# Varying a nanobody against an ABM domain-containing protein

The target was an ABM domain-containing protein from Actinomycetota, or possibly one domain of it: MLIIAGTLRIEKPATEEVLEACRKMMKATHEESGCIDYVFSVDPIDPTVIHVYERWENDESLQAHFSAPHMEPFRSSMASWGVYDQDILKFQIGSTDKLR

The starting nanobody, numbered sequentially along its chain, was: EVQLVESGGGLVQAGGSLRLFCAASGFTVSSAVMAWLRQAPGKRREWVAYIFSSGEKVYADSVRDRFTISRDNAKNTVSLQMNSLKPEDTAIYFCAASLEPSSMGNFSDNDYDHWGQGTQVTVSS

Co-folded model of the target and the binder:
């Protein structure tokens, strides 16, 4: 199991246009085999920061995601947001326990 | 050893054109994400264009329709054709490579494993 997590930084506060692009990407990605979670969240204090959280069953599912047909429109949309920094990490998960 | 060497920079008048080249060694450009980034004086480095291994190309809004990224697999090079140049395009231009693709795209310095030394482009008014 893999976690992908981190932040995107954009030059101006996230607009409704940004949020709509994120919603479309989230909906399409949830239809992919092996996608467990796929979330974009605007930081509640700094609206120029978008948090990313993804959970994938395995590396094969993540690799298939990189080639999904909805990736190209989303990458093009991200270019229009003025993204100037990304800090996204991949975590290999050895074990998972319910906290609650 | 991975190496990226840029060339083709110089001084050009506004409205003019330049073509930058990036020669790669130690890996095959068609198997990586290849990019051009630039840094203007007093500004942070910003991405300009990139090309995925699939051949998909993405451009920053500020250069869309003026710049074209291309790759030549036989020569193992990537190029940036820059048309209709403006004074605000003045910067050091860097070629960069990411050998592992990112799901979010390649927009910042942290996304690239390898960098060239940069080539100066100066656009006079």

Every structure and binding effect I describe was predicted by computer, and none was measured.

## Round 1: Phe107Ile

I'd call Phe107Ile a predicted loser for binding the target. Phe107, in the binder's CDR3 loop, had rested against a hydrophobic patch formed by the target's Met78, Ala79 and Val83. With isoleucine, the binder could not be placed with confidence. Isoleucine is also hydrophobic, so my inference is that the patch needed the reach and flat face of the ring.

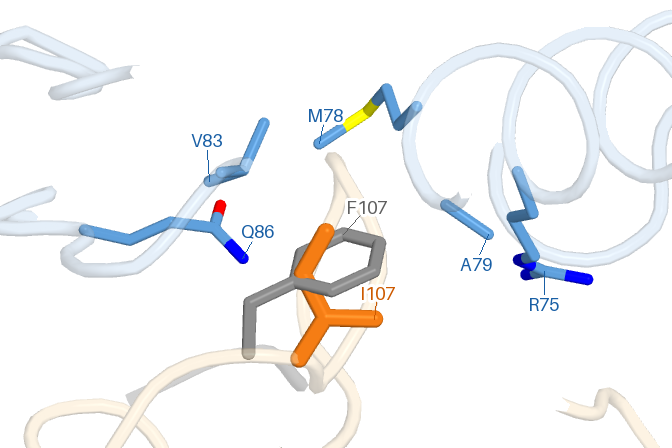
Phe107Ile, with the old side chain in gray, the new one in orange and target residues, including Met78, Ala79 and Val83, in blue. These views use one predicted model apiece and draw its polar contacts as dashes; only those that persist from model to model count as bonds in the text.

## Round 2: Gly105Phe

Should Gly105Phe be made, the prediction said, recognition of the target would deteriorate. This CDR3 glycine had hydrogen-bonded through its backbone to the target's Gln86, and the variant gave no reliable structure to inspect. Having no side chain lets glycine bring a backbone very close to its partner, and a phenyl ring may have prevented that approach.

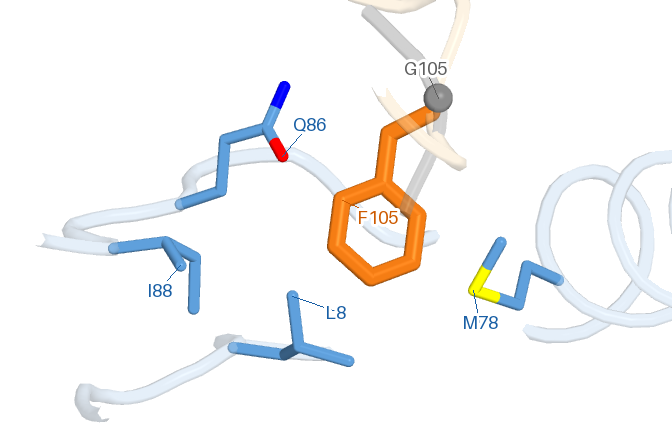
Gly105Phe among the target's Leu8, Met78, Gln86 and Ile88.

## Round 3: Ser108Arg

Ser108Arg made predicted binding weaker, so the start remained the running best. Ser108 in CDR3 had lain along a target strand, hydrogen-bonding to its Asp85 and to the backbone of its Gln86. You might expect arginine to pair with that aspartate, but no trustworthy arrangement emerged. Perhaps the side chain was too long for a position so near the strand.

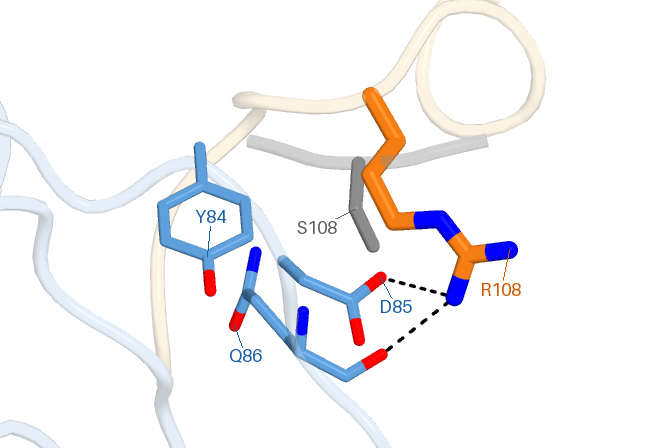
Ser108Arg beside the target's Tyr84, Asp85 and Gln86.

## Round 4: Ser108Ala

I'd call Ser108Ala a winner for predicted binding, and it became the running best. Alanine gave up the serine's hydrogen bonds and settled against the target's Tyr84 and Asp85. Elsewhere, binder Asn110 gained a hydrogen bond to target Asp85, and binder Met104 reached target Val52. I suspect a methyl group suited this close fit, while the asparagine took over the polar work.

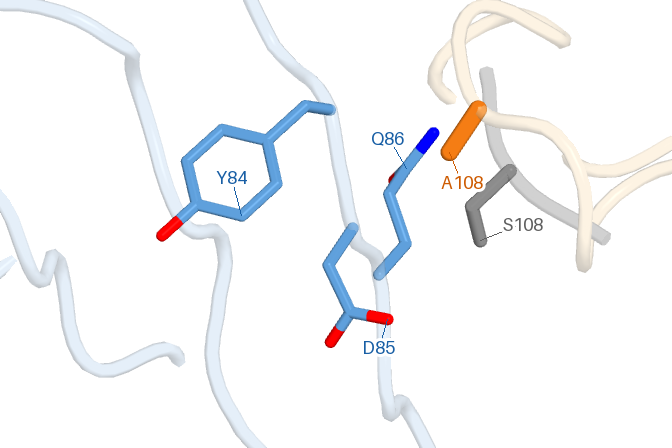
Ser108Ala with Tyr84, Asp85 and Gln86 of the target.

## Round 5: Gly105Trp

With Gly105Trp, recognition of the target was expected to deteriorate sharply. The glycine's backbone had still been bonded to the target's Gln86, whereas the tryptophan variant found no convincing position. Tryptophan has the largest side chain of all, and as with phenylalanine, crowding seems a likely cause.

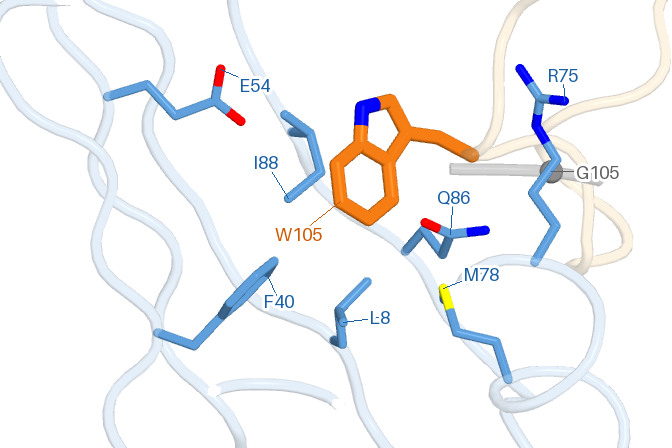
Gly105Trp laid onto the earlier design's pose, with target residues including Leu8, Phe40, Met78 and Gln86.

## Round 6: Val58Leu

Val58Leu made computed binding stronger and joined Ala108 in the running best. In CDR2, valine had only grazed Arg75 and Ala79 on a target helix. Leucine, one carbon longer, made proper contact with that helix at Arg75 and Ser76. The extra reach probably closed a gap, and the design came out ahead even though binder Met104 lost touch with target Val52.

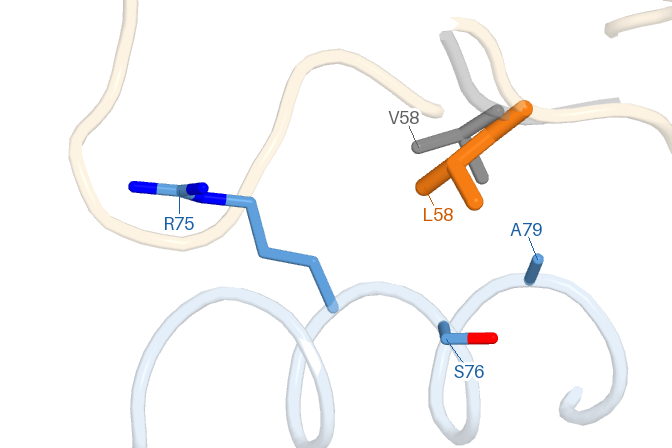
Val58Leu next to the target's Arg75, Ser76 and Ala79.

## Round 7: Gly105Leu

I'd call Gly105Leu a heavy loser for modelled binding. Where glycine had offered its backbone to the target's Gln86, leucine left the whole placement uncertain. So the trouble extended beyond aromatic rings. Either there was no room for a bulky side chain, or the loop needed a backbone shape that glycine adopts most easily.

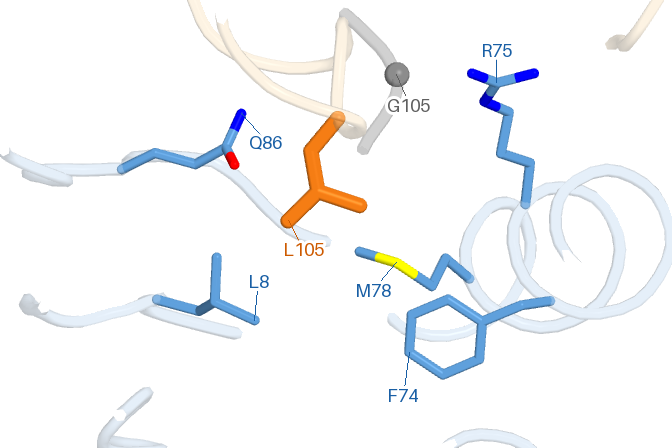
Gly105Leu amid the target's Leu8, Phe74, Arg75, Met78 and Gln86.

## Round 8: Ala108Ser

Should Ala108Ser put the serine back, recognition was predicted to deteriorate, so alanine stayed. Serine kept the contacts with the target's Tyr84 and Asp85 and even added a hydrogen bond to the backbone of target Gln86. The contacts alone don't explain the loss. One possibility is that stripping water from the hydroxyl cost more than the bond repaid.

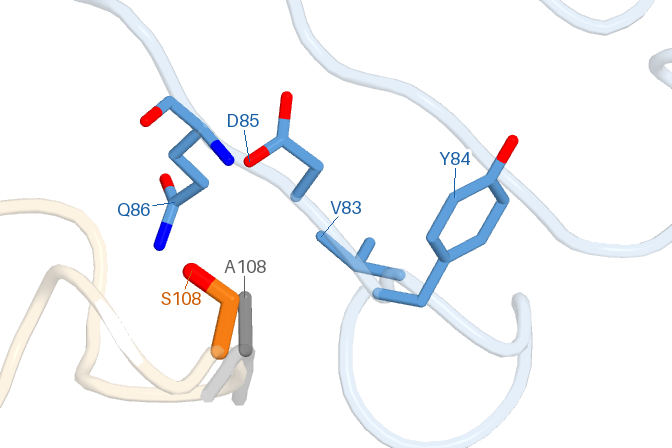
Ala108Ser along the target's Val83, Tyr84, Asp85 and Gln86.

## Round 9: Ser102Asp

Ser102Asp made predicted binding stronger and was carried forward. Ser102 in CDR3 had made no lasting contact with the target. Aspartate hydrogen-bonded to the target's Gln63 and leaned on its Phe66, which binder Ser103 no longer touched. A carboxylate is a good acceptor for a glutamine amide, so the change plausibly gave an idle position an anchor.

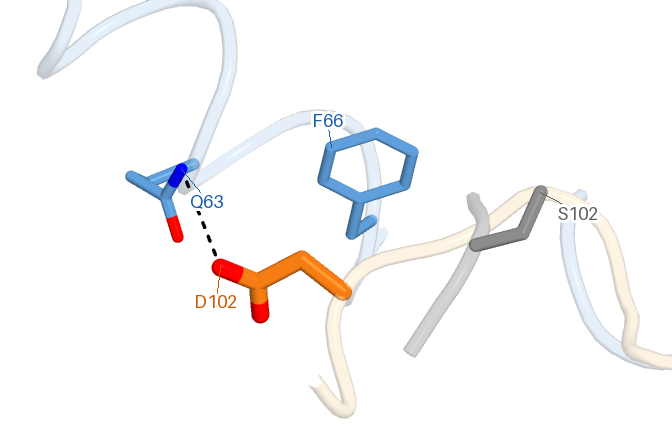
Ser102Asp near the target's Gln63 and Phe66, with the old binder laid onto the new pose.

## Round 10: Leu58Phe

I'd call Leu58Phe a loser by a wide margin for predicted binding. Leucine had fitted against the target's Arg75 and Ser76, and phenylalanine yielded no dependable complex. Taken with the valine result, this suggests a size window at this CDR2 position: valine fell short, leucine reached, and a rigid ring was too much.

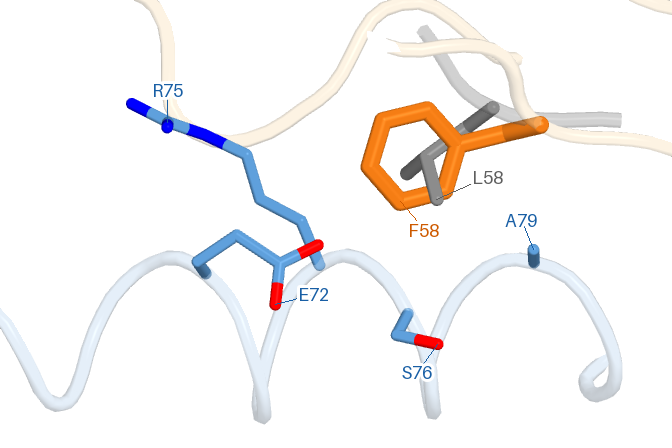
Leu58Phe facing the target's Glu72, Arg75, Ser76 and Ala79.

## Round 11: Asp102Trp + Ala108Leu

With Asp102Trp + Ala108Leu, recognition was expected to deteriorate. Trp102 left the target's Gln63 and Phe66 for its Gln86 and Ile88, and made a backbone hydrogen bond to its Arg75. Leu108 still touched target Tyr84 and Asp85.

The effects spread. The binder's framework Arg44 lost both a salt bridge to target Glu11 and contact with target Tyr84, and binder Phe107 came off target Val83, although binder Ser103 and Met104 gained contacts. The added bulk may have shifted the binder, but I can't assign the loss to either change alone.

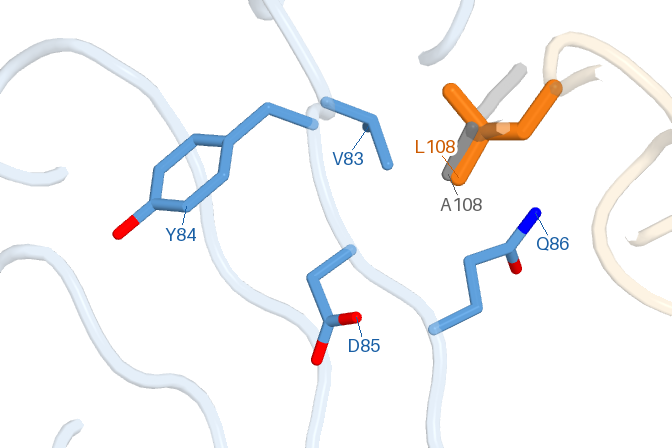
The Ala108Leu change of this pair, with the target's Val83, Tyr84, Asp85 and Gln86.

## Round 12: Asn110Asp

Asn110Asp made computed binding weaker. Asn110 in CDR3 had hydrogen-bonded to the target's Asp85 and to the backbone of its Gln86. Aspartate made neither bond and set a negative charge near that of Asp85. Binder Asp102 also lost its bond to target Gln63, and binder Ala108 and Asp111 lost some packing. Since the shape hardly changed, repulsion and the missing amide donor are the natural suspects.

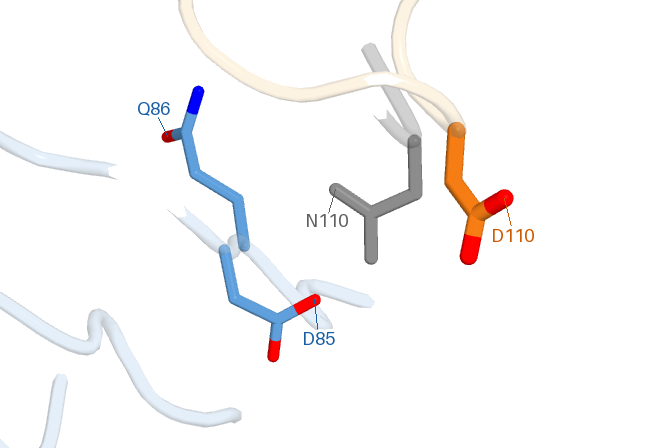
Asn110Asp opposite the target's Asp85 and Gln86.

## Round 13: Asn110Lys

I'd call Asn110Lys a predicted loser for binding the target. Lysine formed a salt bridge with the target's Asp85, kept the bond to the backbone of its Gln86 and lay against that glutamine. However, binder Ala108 came away from target Tyr84, and binder Asp111 stopped packing against Gln86. Opposite charge was apparently not enough, perhaps because the long side chain disturbed its neighbours.

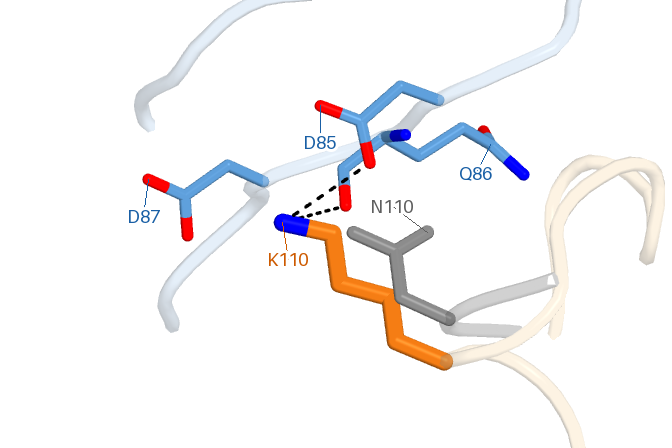
Asn110Lys with the target's Asp85, Gln86 and Asp87.

## Round 14: Asp109Glu + Asp111Ala

Should Asp109Glu + Asp111Ala be made, the prediction said, recognition would improve, and both entered the running best. Locally, these CDR3 changes only gave up contacts. Asp109 had brushed the target's Tyr84, while Glu109 had no steady partner. Asp111 had hydrogen-bonded to the target's Gln86, which Ala111 scarcely reached.

The gains lay elsewhere. The backbones of binder Phe107 and Ala108 now bonded to target Gln86, and the binder's framework Asp61 bonded to target Ser80. The glutamine may have been freed to engage the loop's backbone, but neither change was tried alone.

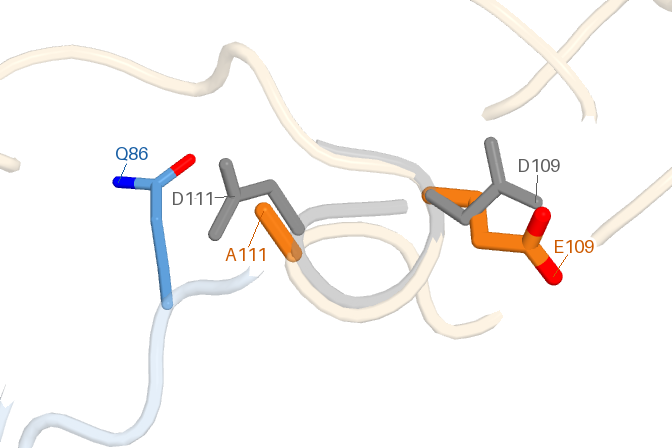
Asp109Glu + Asp111Ala, shown with the target's Gln86.

## Round 15: Glu56Tyr

Glu56Tyr made modelled binding weaker. Glu56 in CDR2 had formed a salt bridge with the target's Arg75 while sitting near the like charge of its Glu72. Tyrosine removed that repulsion, still touched Glu72 and hydrogen-bonded to target Ser76. But the salt bridge went, as did the bond from binder Asp61 to target Ser80. I infer that the charge pair was worth its awkward neighbour.

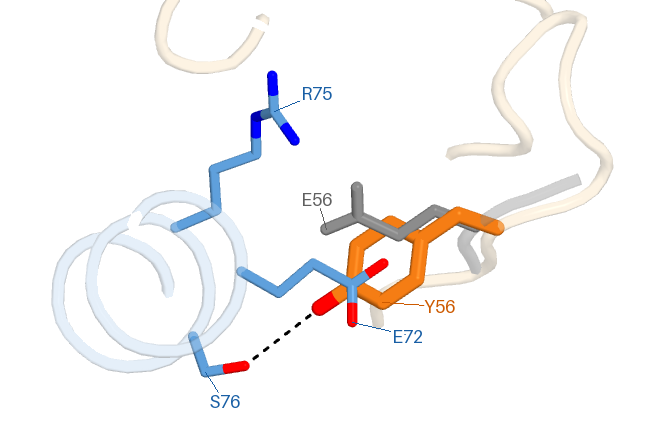
Glu56Tyr beside the target's Glu72, Arg75 and Ser76.

## Round 16: Asn110Asp

I'd call Asn110Asp, now tried alongside Glu109 and Ala111, a severe loser for predicted binding. This time aspartate stayed against the target's Asp85 and kept the bond to the backbone of its Gln86. Yet the hydrogen bond to Asp85 again gave way to a meeting of like charges. Binder Ala108 also lost packing with target Gln86, and binder Asp61 its bond to target Ser80. Two losses on different backgrounds strengthened the case for repulsion.

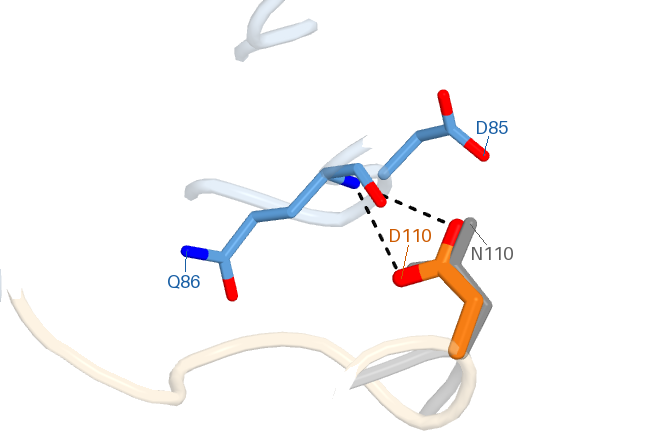
Asn110Asp close to Asp85 and Gln86 of the target.

## Round 17: Ala108Val

With Ala108Val, recognition was predicted to deteriorate badly. Valine kept alanine's packing along the target's Tyr84, Asp85 and Gln86 and added its Val83, but lost the backbone hydrogen bond to Gln86. The bonds from binder Asn110 to target Asp85 and binder Asp61 to target Ser80 went too, and binder Phe107 left target Arg75. The branched side chain probably wedged the loop away from the strand.

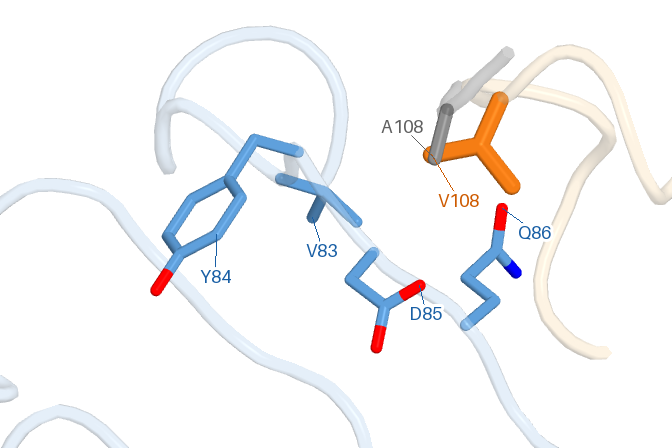
Ala108Val against the target's Val83, Tyr84, Asp85 and Gln86.

## Round 18: Phe107Asp

Phe107Asp made predicted binding far weaker. By now the phenylalanine covered the target's Arg75, Met78, Ala79 and Val83, with its backbone bonded to target Gln86. The aspartate variant had no credible placement. It presumably paid twice, by losing the ring's packing and by bringing a charge to a largely nonpolar patch.

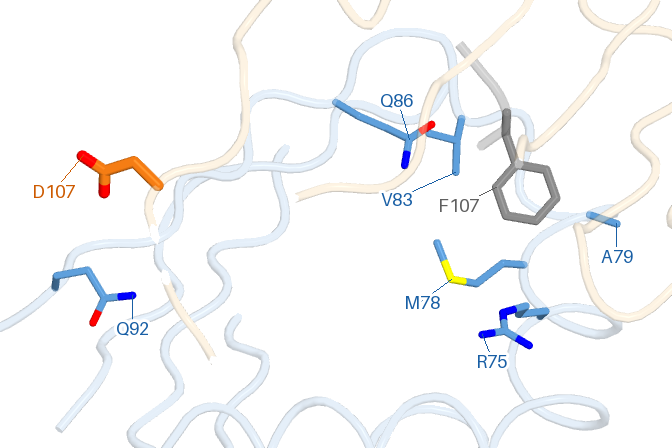
Phe107Asp laid onto the earlier design's pose, with target residues including Arg75, Met78, Ala79 and Val83.

## Round 19: Asp102Ser + Phe107Val

I'd call Asp102Ser + Phe107Val a big loser for computed binding. Ser102 lost the hydrogen bond to the target's Gln63 and only skimmed its Phe66 and Arg75. Val107 held on to target Ala79, Val83 and Gln86 but no longer reached Arg75 or Met78. Binder Asp61 also left target Ser80. Earlier rounds suggest that both changes hurt, though I can't separate their shares.

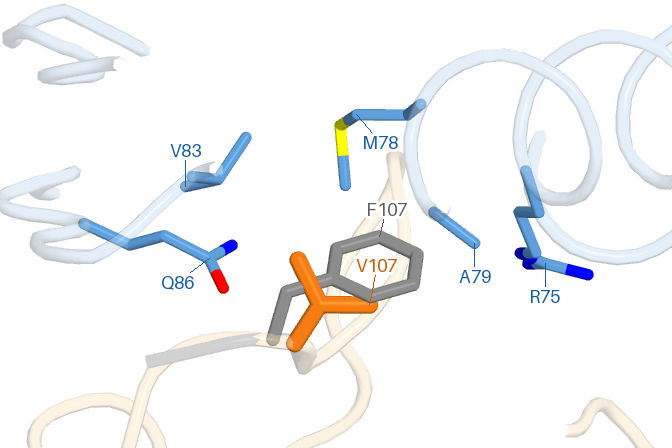
The Phe107Val change of this pair, with the target's Arg75, Met78, Ala79, Val83 and Gln86.

## Val58Leu + Ser102Asp + Ser108Ala + Asp109Glu + Asp111Ala

The best design overall came from round 14. It was predicted to bind far better than the start, with a confidently modelled interface.

Its sequence was: EVQLVESGGGLVQAGGSLRLFCAASGFTVSSAVMAWLRQAPGKRREWVAYIFSSGEKLYADSVRDRFTISRDNAKNTVSLQMNSLKPEDTAIYFCAASLEPDSMGNFAENAYDHWGQGTQVTVSS

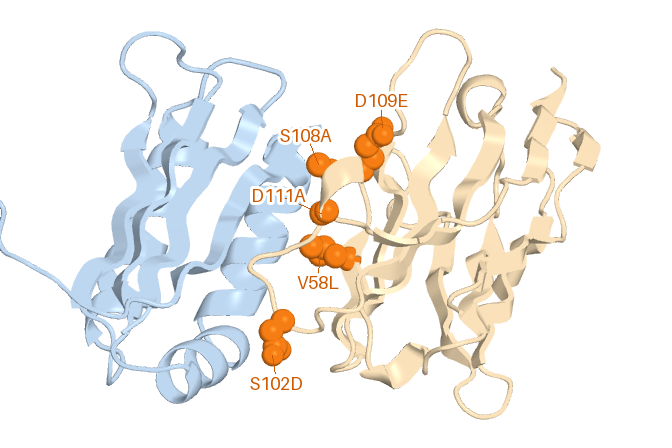
The whole final complex, with the target in pale blue, the binder in pale orange and the side chains that differ from the start as orange spheres.

So what did this target want from a binder? The predictions favored a CDR3 held close to the target strand from Tyr84 to Gln86, with glycine at binder position 105, a small nonpolar alanine at 108 and a neutral amide at 110. They favored phenylalanine at 107 over the target's Met78, Ala79 and Val83, and aspartate at 102 facing its Gln63. Binder Glu109 and Ala111 were supported only as a pair.

In CDR2, the predictions favored leucine at 58 and glutamate at 56, both engaging the target's Arg75. Binder Met104, against target Leu8, Phe40 and Met78, also carried the interface, as did framework Arg44, Trp47 and Asp61 and CDR2 Phe52, but these were never varied.

They argued against bulk at binder positions 105 and 108, a ring at 58, a smaller side chain at 107, either charge at 110, and giving up the salt bridge at 56.